The target is Antirepressor protein C-terminal domain-containing protein, from Enterobacterales.

Target sequence: MISKLQFNQLAEQVRLYETRLTELEQVITTMQRKHSIPEGMSPLTTLAAEMGLSTSKAELLARNCGVLVVRQGNQLIVNESRYREAATIVIKGSKRKIGSKYWYHPLIGKFIMTGRAPK

Starting antibody Fv, numbered sequentially along each chain: VH: QVQLVQSGAEVKKPGSSVKVSCKASGYTFTDDPINWVRQAPGQGLEWMGWIWPENDTTYYNPKFKGRVTITADKSTSTAYMELSSLRSEDTAVYYCARQDIDTTGLYWGQGTTVTVSS VL: DIVMTQSPDSLAVSLGERATINCRSSQSLLDDVGDNNLEWYQQKPGQPPKLLIYKASTRASGVPDRFSGSGSGTDFTLTISSLQAEDVAVYYCFHTAGPPYTFGGGTKVEIK

Here is the predicted structure of the unmutated complex.
Amino acid sequence: MISKLQFNQLAEQVRLYETRLTELEQVITTMQRKHSIPEGMSPLTTLAAEMGLSTSKAELLARNCGVLVVRQGNQLIVNESRYREAATIVIKGSKRKIGSKYWYHPLIGKFIMTGRAPK
Amino acid sequence: QVQLVQSGAEVKKPGSSVKVSCKASGYTFTDDPINWVRQAPGQGLEWMGWIWPENDTTYYNPKFKGRVTITADKSTSTAYMELSSLRSEDTAVYYCARQDIDTTGLYWGQGTTVTVSS
Amino acid sequence: DIVMTQSPDSLAVSLGERATINCRSSQSLLDDVGDNNLEWYQQKPGQPPKLLIYKASTRASGVPDRFSGSGSGTDFTLTISSLQAEDVAVYYCFHTAGPPYTFGGGTKVEIK
């Protein structure tokens, strides 16, 4: 027997997955019609450069935080607002040892930040 | 002296749950992730997930998603792994391991044998 | 997921001879700081695994000089330069480039 609380938790998960599916459908439709980047999506390399992360670490962050990563030709694109939210959480939760230029978060390992350091 | 001491062996029936403890000492518990790894008899090593006690961040191997819960109690420097809906193929030795964040190397507890039998 | 392919599955080597174990990852394990996030573990029967090599080539404390690791990116090798009786074990490679982490399938080393 599923409790009301358990049912509500499952319903929330279903709504989350429905949102993800809708995003994917929109991406596919736009790519089929225009060969352009869908509204709200951005190249991962652009966001990585802005955040001061390598492309490999930015991709790892997106995948491990459940941000949809879609291949468009020779590049990867992501939902910009969802990526920024995930990246902010991970970067703010990262450690930097005194005297080291390296940051650490277990979702992405040791990484170098170029530009602004998180506070 | 860095040590990870795990709870004792368990015998469980299919459909039940098991919770293995891992008491850490000799270092700052919140600094390093605790990983959980299992090994079925005669088989290789299988990574289950980790917890970073610094902020309770967890990651579970998708193979176990929905059945594994990893937690930490900072006040006792103890990590826990709970595996639910046990099956006979869950019979294994379960290890906790401290991960040094500089080297990423694992330093292992003694292991906990979990036997799941009808 | 990063796949770790280890070869051979088993290896029989005479005492004092060289043992070579290979590990290939499906993606580069080289990180932003120049470290290869690849480790080698030794496991003897009834014991937990023991860290031998981290960062692909650095020996852990107390590990004899006959153990060495080499390689970078996707191709890695563990070498035991002169096999000793106490080296009979199963050896695993393991990546820590980011979760999920995975082990290689293991290599059983025996005395011929």
């Amino acid at each position: 027997m599923i409790s009301k609380l358990q049912f509500n938790q499952l319903a929330e998960q279903v709504r989350l997955y429905e949102t993800r599916l809708t995003e994917l459908e929109q991406v596919i439709t736009t790519m089929q019609r225009k060969h352009s980047i869908p509204e709200g999506m951005s190249p991962l390399t652009t966001l990585a450069a802005e955040m001061g992360l390598s492309t490999s670490k930015a991709e790892l962050l997106a995948r491990n935080c459940g941000v949809l990563v879609v291949r468009q030709g020779n590049q990867l694109i992501v939902n910009e607002s969802r990526y920024r939210e995930a990246a902010t959480i991970v970067i703010k939760g990262s450690k930097r040892k005194i005297g080291s230029k390296y940051w650490y978060h277990p979702l992405i390992g040791k990484f170098i930040m170029t530009g602004r350091a998180p506070k | 002296q860095v040590q990870l001491v795990q709870s004792g062996a368990e015998v469980k029936k299919p459909g039940s749950s098991v919770k293995v403890s891992c008491k850490a000492s000799g270092y700052t518990f919140t600094d390093d992730p605790i990983n959980w790894v299992r090994q079925a008899p005669g088989q290789g090593l299988e990574w289950m997930g980790w917890i970073w006690p610094e902020n309770d961040t967890t990651y579970y191997n998708p193979k176990f998603k929905g059945r594994v819960t990893i937690t930490a109690d900072k006040s006792t420097s103890t990590a826990y792994m709970e595996l639910s809906s046990l099956r006979s193929e869950d019979t294994a030795v379960y290890y906790c391991a401290r991960q040094d964040i500089d080297t990423t190397g694992l330093y292992w507890g003694q292991g906990t044998t979990v036997t799941v039998s009808s | 997921d990063i796949v770790m392919t280890q070869s051979p599955d088993s290896l029989a080597v005479s005492l004092g001879e060289r043992a070579t174990i290979n590990c290939r990852s499906s993606q580069s394990l080289l990180d932003d700081v120049g470290d290869n996030n690849l480790e080698w573990y030794q496991q003897k029967p009834g014991q937990p695994p023991k860290l031998l090599i981290y960062k692909a080539s650095t020996r852990a404390s107390g590990v004899p000089d006959r153990f060495s690791g080499s390689g970078s990116g996707t191709d890695f090798t563990l070498t035991i330069s002169s096999l000793q009786a106490e080296d009979v074990a199963v050896y695993y490679c393991f990546h820590t480039a980011g979760p999920p982490y995975t082990f290689g399938g293991g290599t059983k080393v025996e005395i011929k």

All structures and binding changes described here are computed, not measured in a laboratory.

## Light-chain position 100

What happens when light-chain P100->F puts an aromatic ring into CDR-L3?

Prediction: The modelled interaction gets weaker. Neither side chain holds a lasting contact with the target, but target N64 loses its packing against heavy-chain Y59 and its hydrogen bond to the backbone of light-chain P99. The rigid proline probably helps shape the loop beside N64. The starting design remains the template, the best design so far, on which each new variant is built.

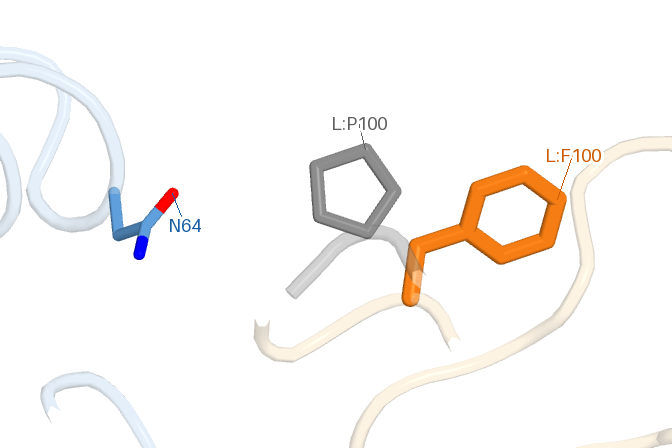
Light-chain P100->F is shown with target N64, with the old side chain gray, the new one orange and the target residue blue. Each close-up shows one of several predicted models, with close polar atoms joined by dashes; the text counts only contacts that most of the models share.

## Heavy-chain position 59

How does heavy-chain Y59->D, in CDR-H2, affect binding?

Prediction: This substitution is predicted to weaken binding greatly. The tyrosine hydrogen-bonds to target N64 and rests against both N64 and L107, whereas the aspartate variant cannot be placed reliably on the target. A short, charged side chain is probably a poor replacement for a ring beside leucine. The template keeps its tyrosine.

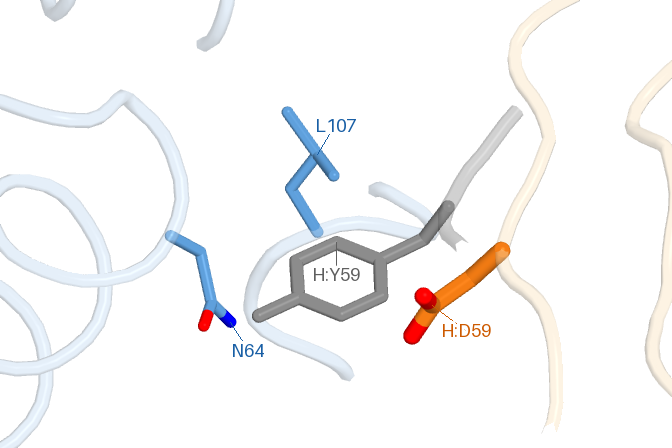
Heavy-chain Y59->D is shown with target N64 and L107.

## Light-chain position 55

What does light-chain K55->I do by removing a positive charge from CDR-L2?

Prediction: Predicted affinity is lower, and the lysine stays. It sits close to target K110, where like charges would ordinarily repel, while isoleucine only grazes that residue. Removing the apparent repulsion brings no net benefit, and the contacts do not explain why.

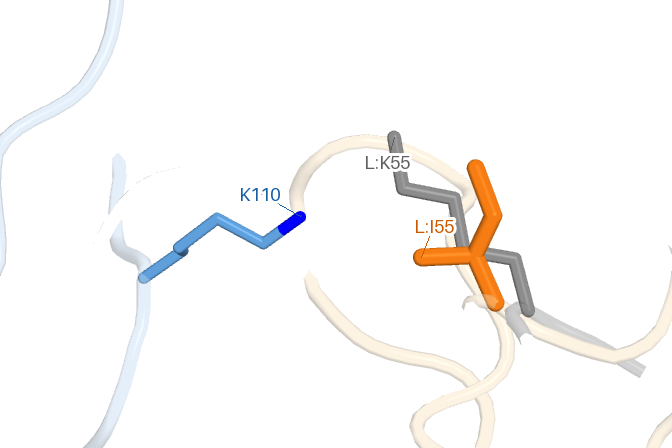
Light-chain K55->I is shown with target K110.

## Light-chain position 101

How does a variant with light-chain Y101->D in CDR-L3 fare?

Prediction: The predicted effect is negative, so the template is unchanged. The tyrosine just brushes target P106, and aspartate makes no persistent contact with the target. With so little direct contact lost, the ring may matter more as a support for the surrounding antibody loops.

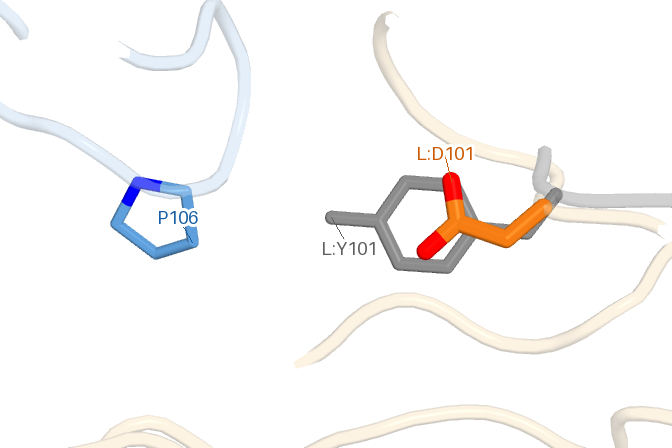
Light-chain Y101->D is shown with target P106.

## Heavy-chain position 102

What follows when heavy-chain D102->F trades an acid in CDR-H3 for a hydrophobic ring?

Prediction: The modelled interaction gets much weaker. Aspartate forms a salt bridge with target K97 and a backbone hydrogen bond to target K110. With phenylalanine, no dependable arrangement of the complex emerges. The lost charge pairing is a likely cause, though the added bulk may also contribute. The aspartate is retained.

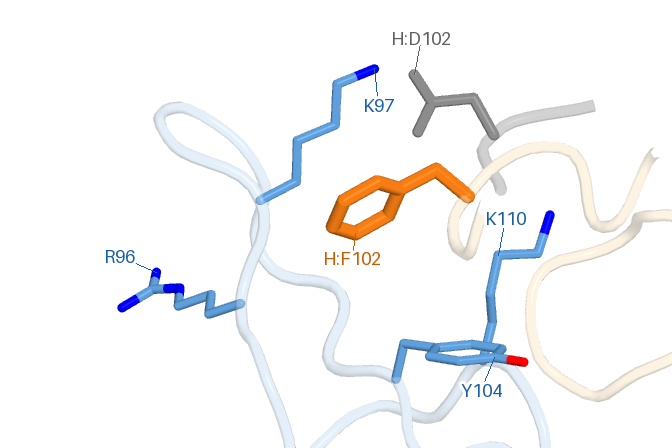
Heavy-chain D102->F is shown with target R96, K97, Y104 and K110.

## Light-chain position 99

What is the effect of light-chain P99->L in CDR-L3?

Prediction: This substitution is predicted to strengthen binding, and the variant becomes the template. Proline lies against target L107 and hydrogen-bonds through its backbone to target N64. Leucine packs against both, although the hydrogen bond disappears and heavy-chain Y59 eases away from N64. A flexible aliphatic side chain seems to fit this patch well enough to outweigh those losses.

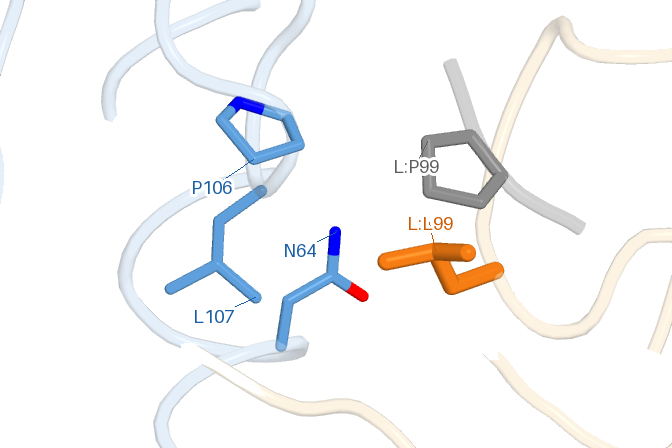
Light-chain P99->L is shown with target N64, P106 and L107.

## Heavy-chain position 59 with glycine

With light-chain L99 in place, what does heavy-chain Y59->G do?

Prediction: Predicted affinity is far lower, and the variant is dropped. In this template the tyrosine only skims target N64 and L107, and glycine keeps no contact with either. Light-chain L99 also loses its packing against L107, while light-chain V33 gains contact with target F111. The ring may therefore act as a buttress that holds L99 against the target.

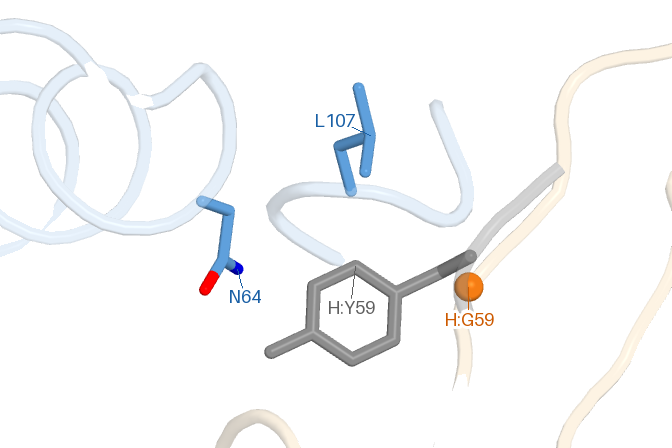
Heavy-chain Y59->G is shown with target N64 and L107.

## Light-chain position 99 with phenylalanine

How does the interface respond to a larger hydrophobic residue, light-chain L99->F?

Prediction: The predicted effect is strongly negative. Leucine nestles against target N64 and L107, but the phenylalanine variant has no trustworthy placement, so its contacts cannot be read. The site may have room for a branched aliphatic group and not for a broad, rigid ring. Leucine stays in the template.

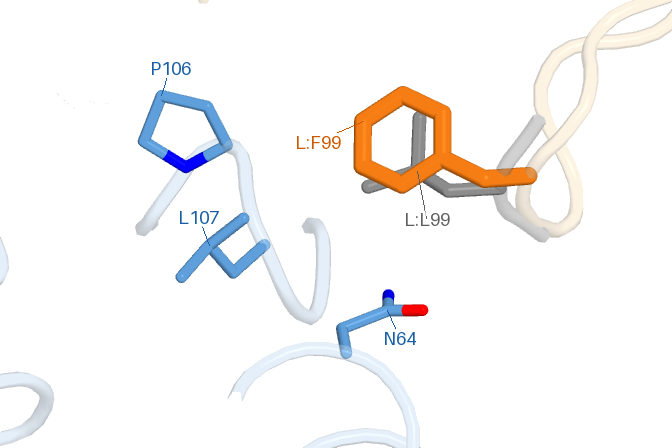
Light-chain L99->F is shown with target N64, P106 and L107.

## Light-chain position 33

What comes of light-chain V33->I, which adds a carbon to a CDR-L1 side chain?

Prediction: The modelled interaction gets stronger. Valine contacts target Y102 and I112, whereas isoleucine lies against Y102, K110 and F111. Nearby, light-chain D32 gains packing against target S54, and light-chain D35 loses its salt bridge to K110. The longer side chain plausibly fits better against the aromatic residues and the hydrocarbon stem of the lysine. Light-chain I33 joins L99 in the template.

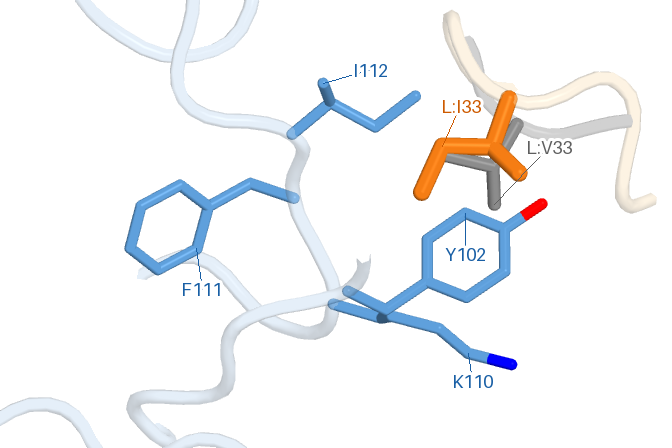
Light-chain V33->I is shown with target Y102, K110, F111 and I112.

## Light-chain position 56

What happens when light-chain A56->G removes a methyl group from CDR-L2?

Prediction: Predicted affinity is about the same. Neither alanine nor glycine engages the target steadily. Light-chain D32 loses its packing against target S54, which suggests that this contact contributes little by itself. The template keeps alanine.

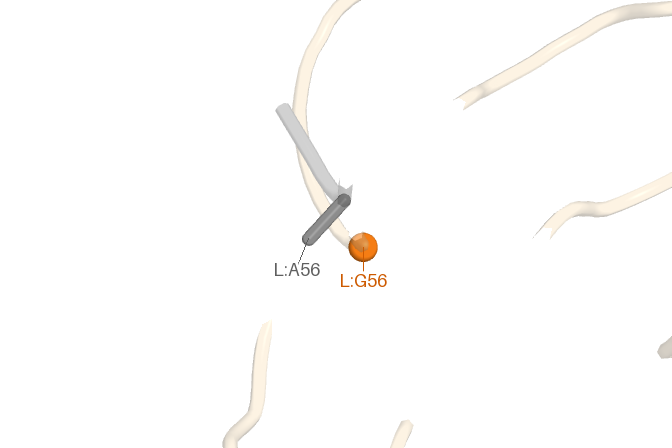
Light-chain A56->G is shown, with no target residue near enough to be drawn.

## Light-chain position 98

How does adding a side chain to CDR-L3, through light-chain G98->T, change binding?

Prediction: The predicted effect is neutral. Glycine scarcely reaches target L60, and threonine settles against it. The added packing may be too modest to matter, or it may be offset by the cost of fitting a branched residue into the loop. The substitution is not carried forward.

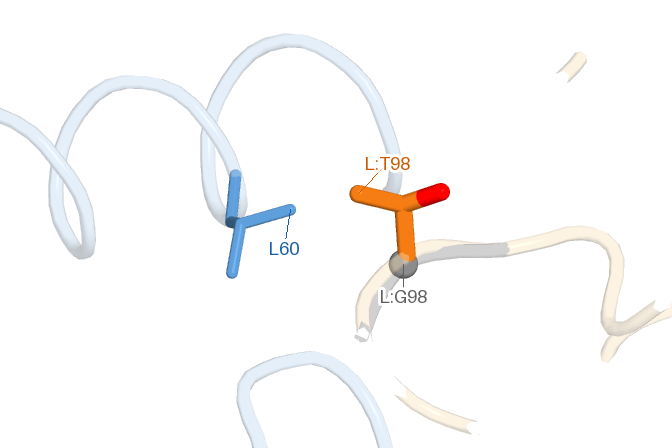
Light-chain G98->T is shown with target L60.

## Heavy-chain position 59 with phenylalanine

What does heavy-chain Y59->F do by keeping the ring and removing its hydroxyl?

Prediction: The modelled interaction is essentially unchanged. Tyrosine makes only glancing contact with target N64 and L107. Phenylalanine packs against N64, and heavy-chain E54 gains packing against target K95. Set beside the aspartate and glycine variants, this suggests that the ring is the useful part and the hydroxyl is dispensable here. The template retains tyrosine.

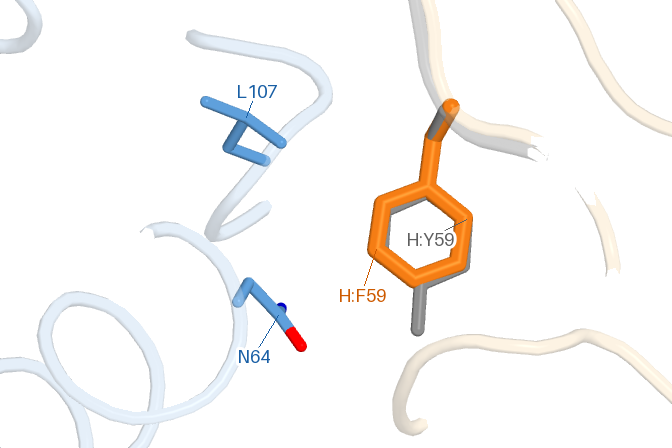
Heavy-chain Y59->F is shown with target N64 and L107.

## Heavy-chain position 57

How does a variant with heavy-chain T57->F in CDR-H2 compare with the template?

Prediction: It is predicted to weaken binding sharply and is set aside. Threonine rests on target L107, while phenylalanine reaches both H105 and L107. At the same time, heavy-chain W52 loses its packing against target Y104 and picks up target G93. The bulky ring probably disturbs the seating of this tryptophan, at a cost greater than its own new contact repays.

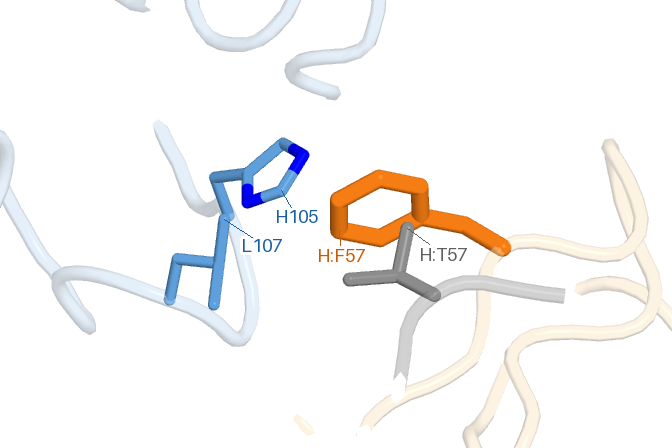
Heavy-chain T57->F is shown with target H105 and L107.

## Glycine at heavy-chain position 59, revisited

What does heavy-chain Y59->G do now that the template also carries light-chain I33?

Prediction: Predicted affinity is lower, though the drop is less severe than on the earlier template. The tyrosine's faint contacts with target N64 and L107 vanish, and light-chain L99 again comes away from L107. The repeated loss supports the idea that the ring braces L99. Tyrosine stays.

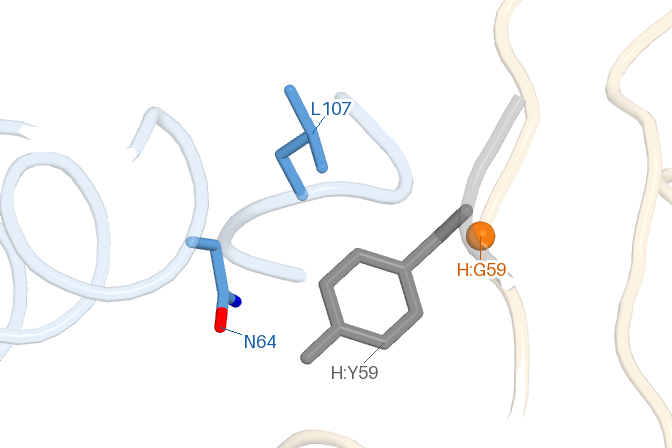
Heavy-chain Y59->G is shown with target N64 and L107.

## Light-chain position 33 with methionine

What results from light-chain I33->M, which brings in an unbranched side chain?

Prediction: Predicted affinity holds roughly level. Methionine covers target Y102, K110 and F111 just as isoleucine does, although heavy-chain D102 loses its backbone hydrogen bond to K110. The patch appears to accept either shape of nonpolar side chain a little larger than valine. Isoleucine remains in the template.

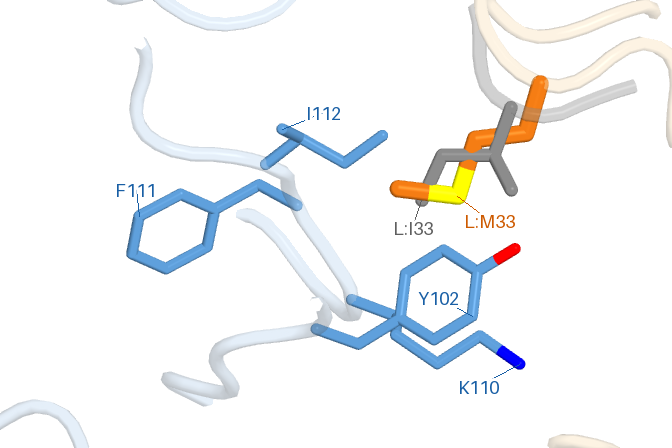
Light-chain I33->M is shown with target Y102, K110, F111 and I112.

## Heavy-chain position 57 with serine

How does heavy-chain T57->S fare, keeping the hydroxyl and removing a methyl group?

Prediction: The modelled interaction gets far weaker, so threonine is kept. Threonine packs against target L107, whereas serine only brushes H105 and L107. The methyl group probably supplies the nonpolar contact with the leucine. Together with the phenylalanine variant, this points to a narrow size preference.

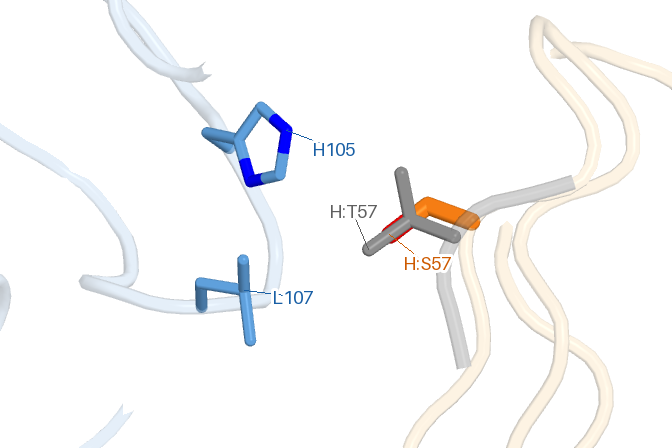
Heavy-chain T57->S is shown with target H105 and L107.

## Light-chain position 37

What happens when light-chain N37->L replaces a polar amide in CDR-L1 with a hydrophobic group?

Prediction: The predicted effect is positive, and this variant becomes the template. Neither residue is in steady contact with the target, so the contacts do not explain the gain. Leucine might improve packing within the antibody and steady its loops, but that is conjecture.

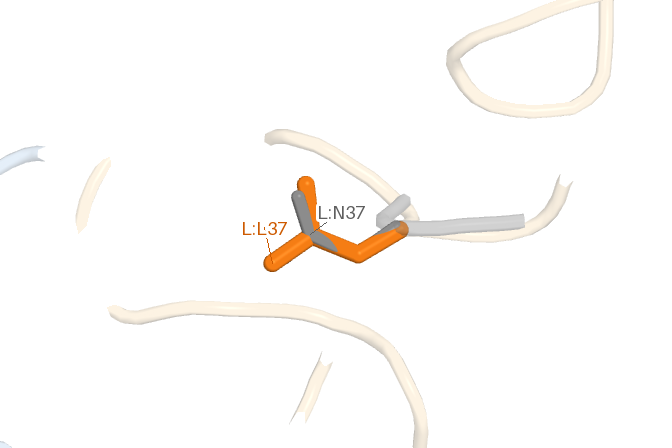
Light-chain N37->L is shown, with no target residue near enough to be drawn.

## The resulting design

Which design comes out best overall?

It carries light-chain V33->I/N37->L/P99->L with the heavy chain unchanged, and its predicted affinity is far higher than that of the starting design.

Final sequence: VH: QVQLVQSGAEVKKPGSSVKVSCKASGYTFTDDPINWVRQAPGQGLEWMGWIWPENDTTYYNPKFKGRVTITADKSTSTAYMELSSLRSEDTAVYYCARQDIDTTGLYWGQGTTVTVSS VL: DIVMTQSPDSLAVSLGERATINCRSSQSLLDDIGDNLLEWYQQKPGQPPKLLIYKASTRASGVPDRFSGSGSGTDFTLTISSLQAEDVAVYYCFHTAGLPYTFGGGTKVEIK

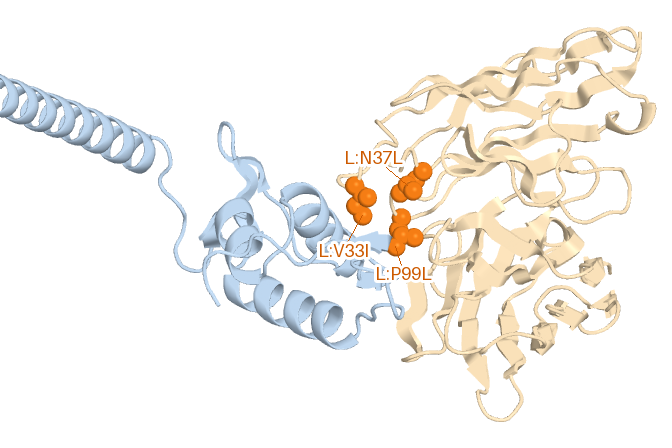
The whole final complex is shown with the target pale blue, the antibody pale orange and the side chains that differ from the start as orange spheres.

## What the predictions favor

What does this target want from a binder?

The predictions favor nonpolar packing across target Y104, H105, P106 and L107, flanked by acids that meet the target's lysines. Heavy-chain W50 and W52 cover that stretch, and heavy-chain P33 and I101 add contact with Y104. Heavy-chain D31 and E54 pair with target K95, and heavy-chain D102 pairs with target K97. Of these antibody residues, only D102 is tested by substitution, so the roles of the others rest on the modelled structure.

Around target N64 and L107, the predictions favor closely matched shapes: threonine at heavy-chain 57, an aromatic ring at heavy-chain 59 and leucine at light-chain 99. Against target Y102, K110 and F111, they favor isoleucine or methionine at light-chain 33. They also prefer light-chain L37, P100 and Y101 to the alternatives tried, although these residues make little or no direct contact.

The changes to avoid are phenylalanine at heavy-chain 57 or 102 or at light-chain 99, trimming heavy-chain T57 to serine, and removing the ring at heavy-chain 59. Replacing light-chain K55 with isoleucine also lowers predicted affinity, even though it removes a like charge beside target K110.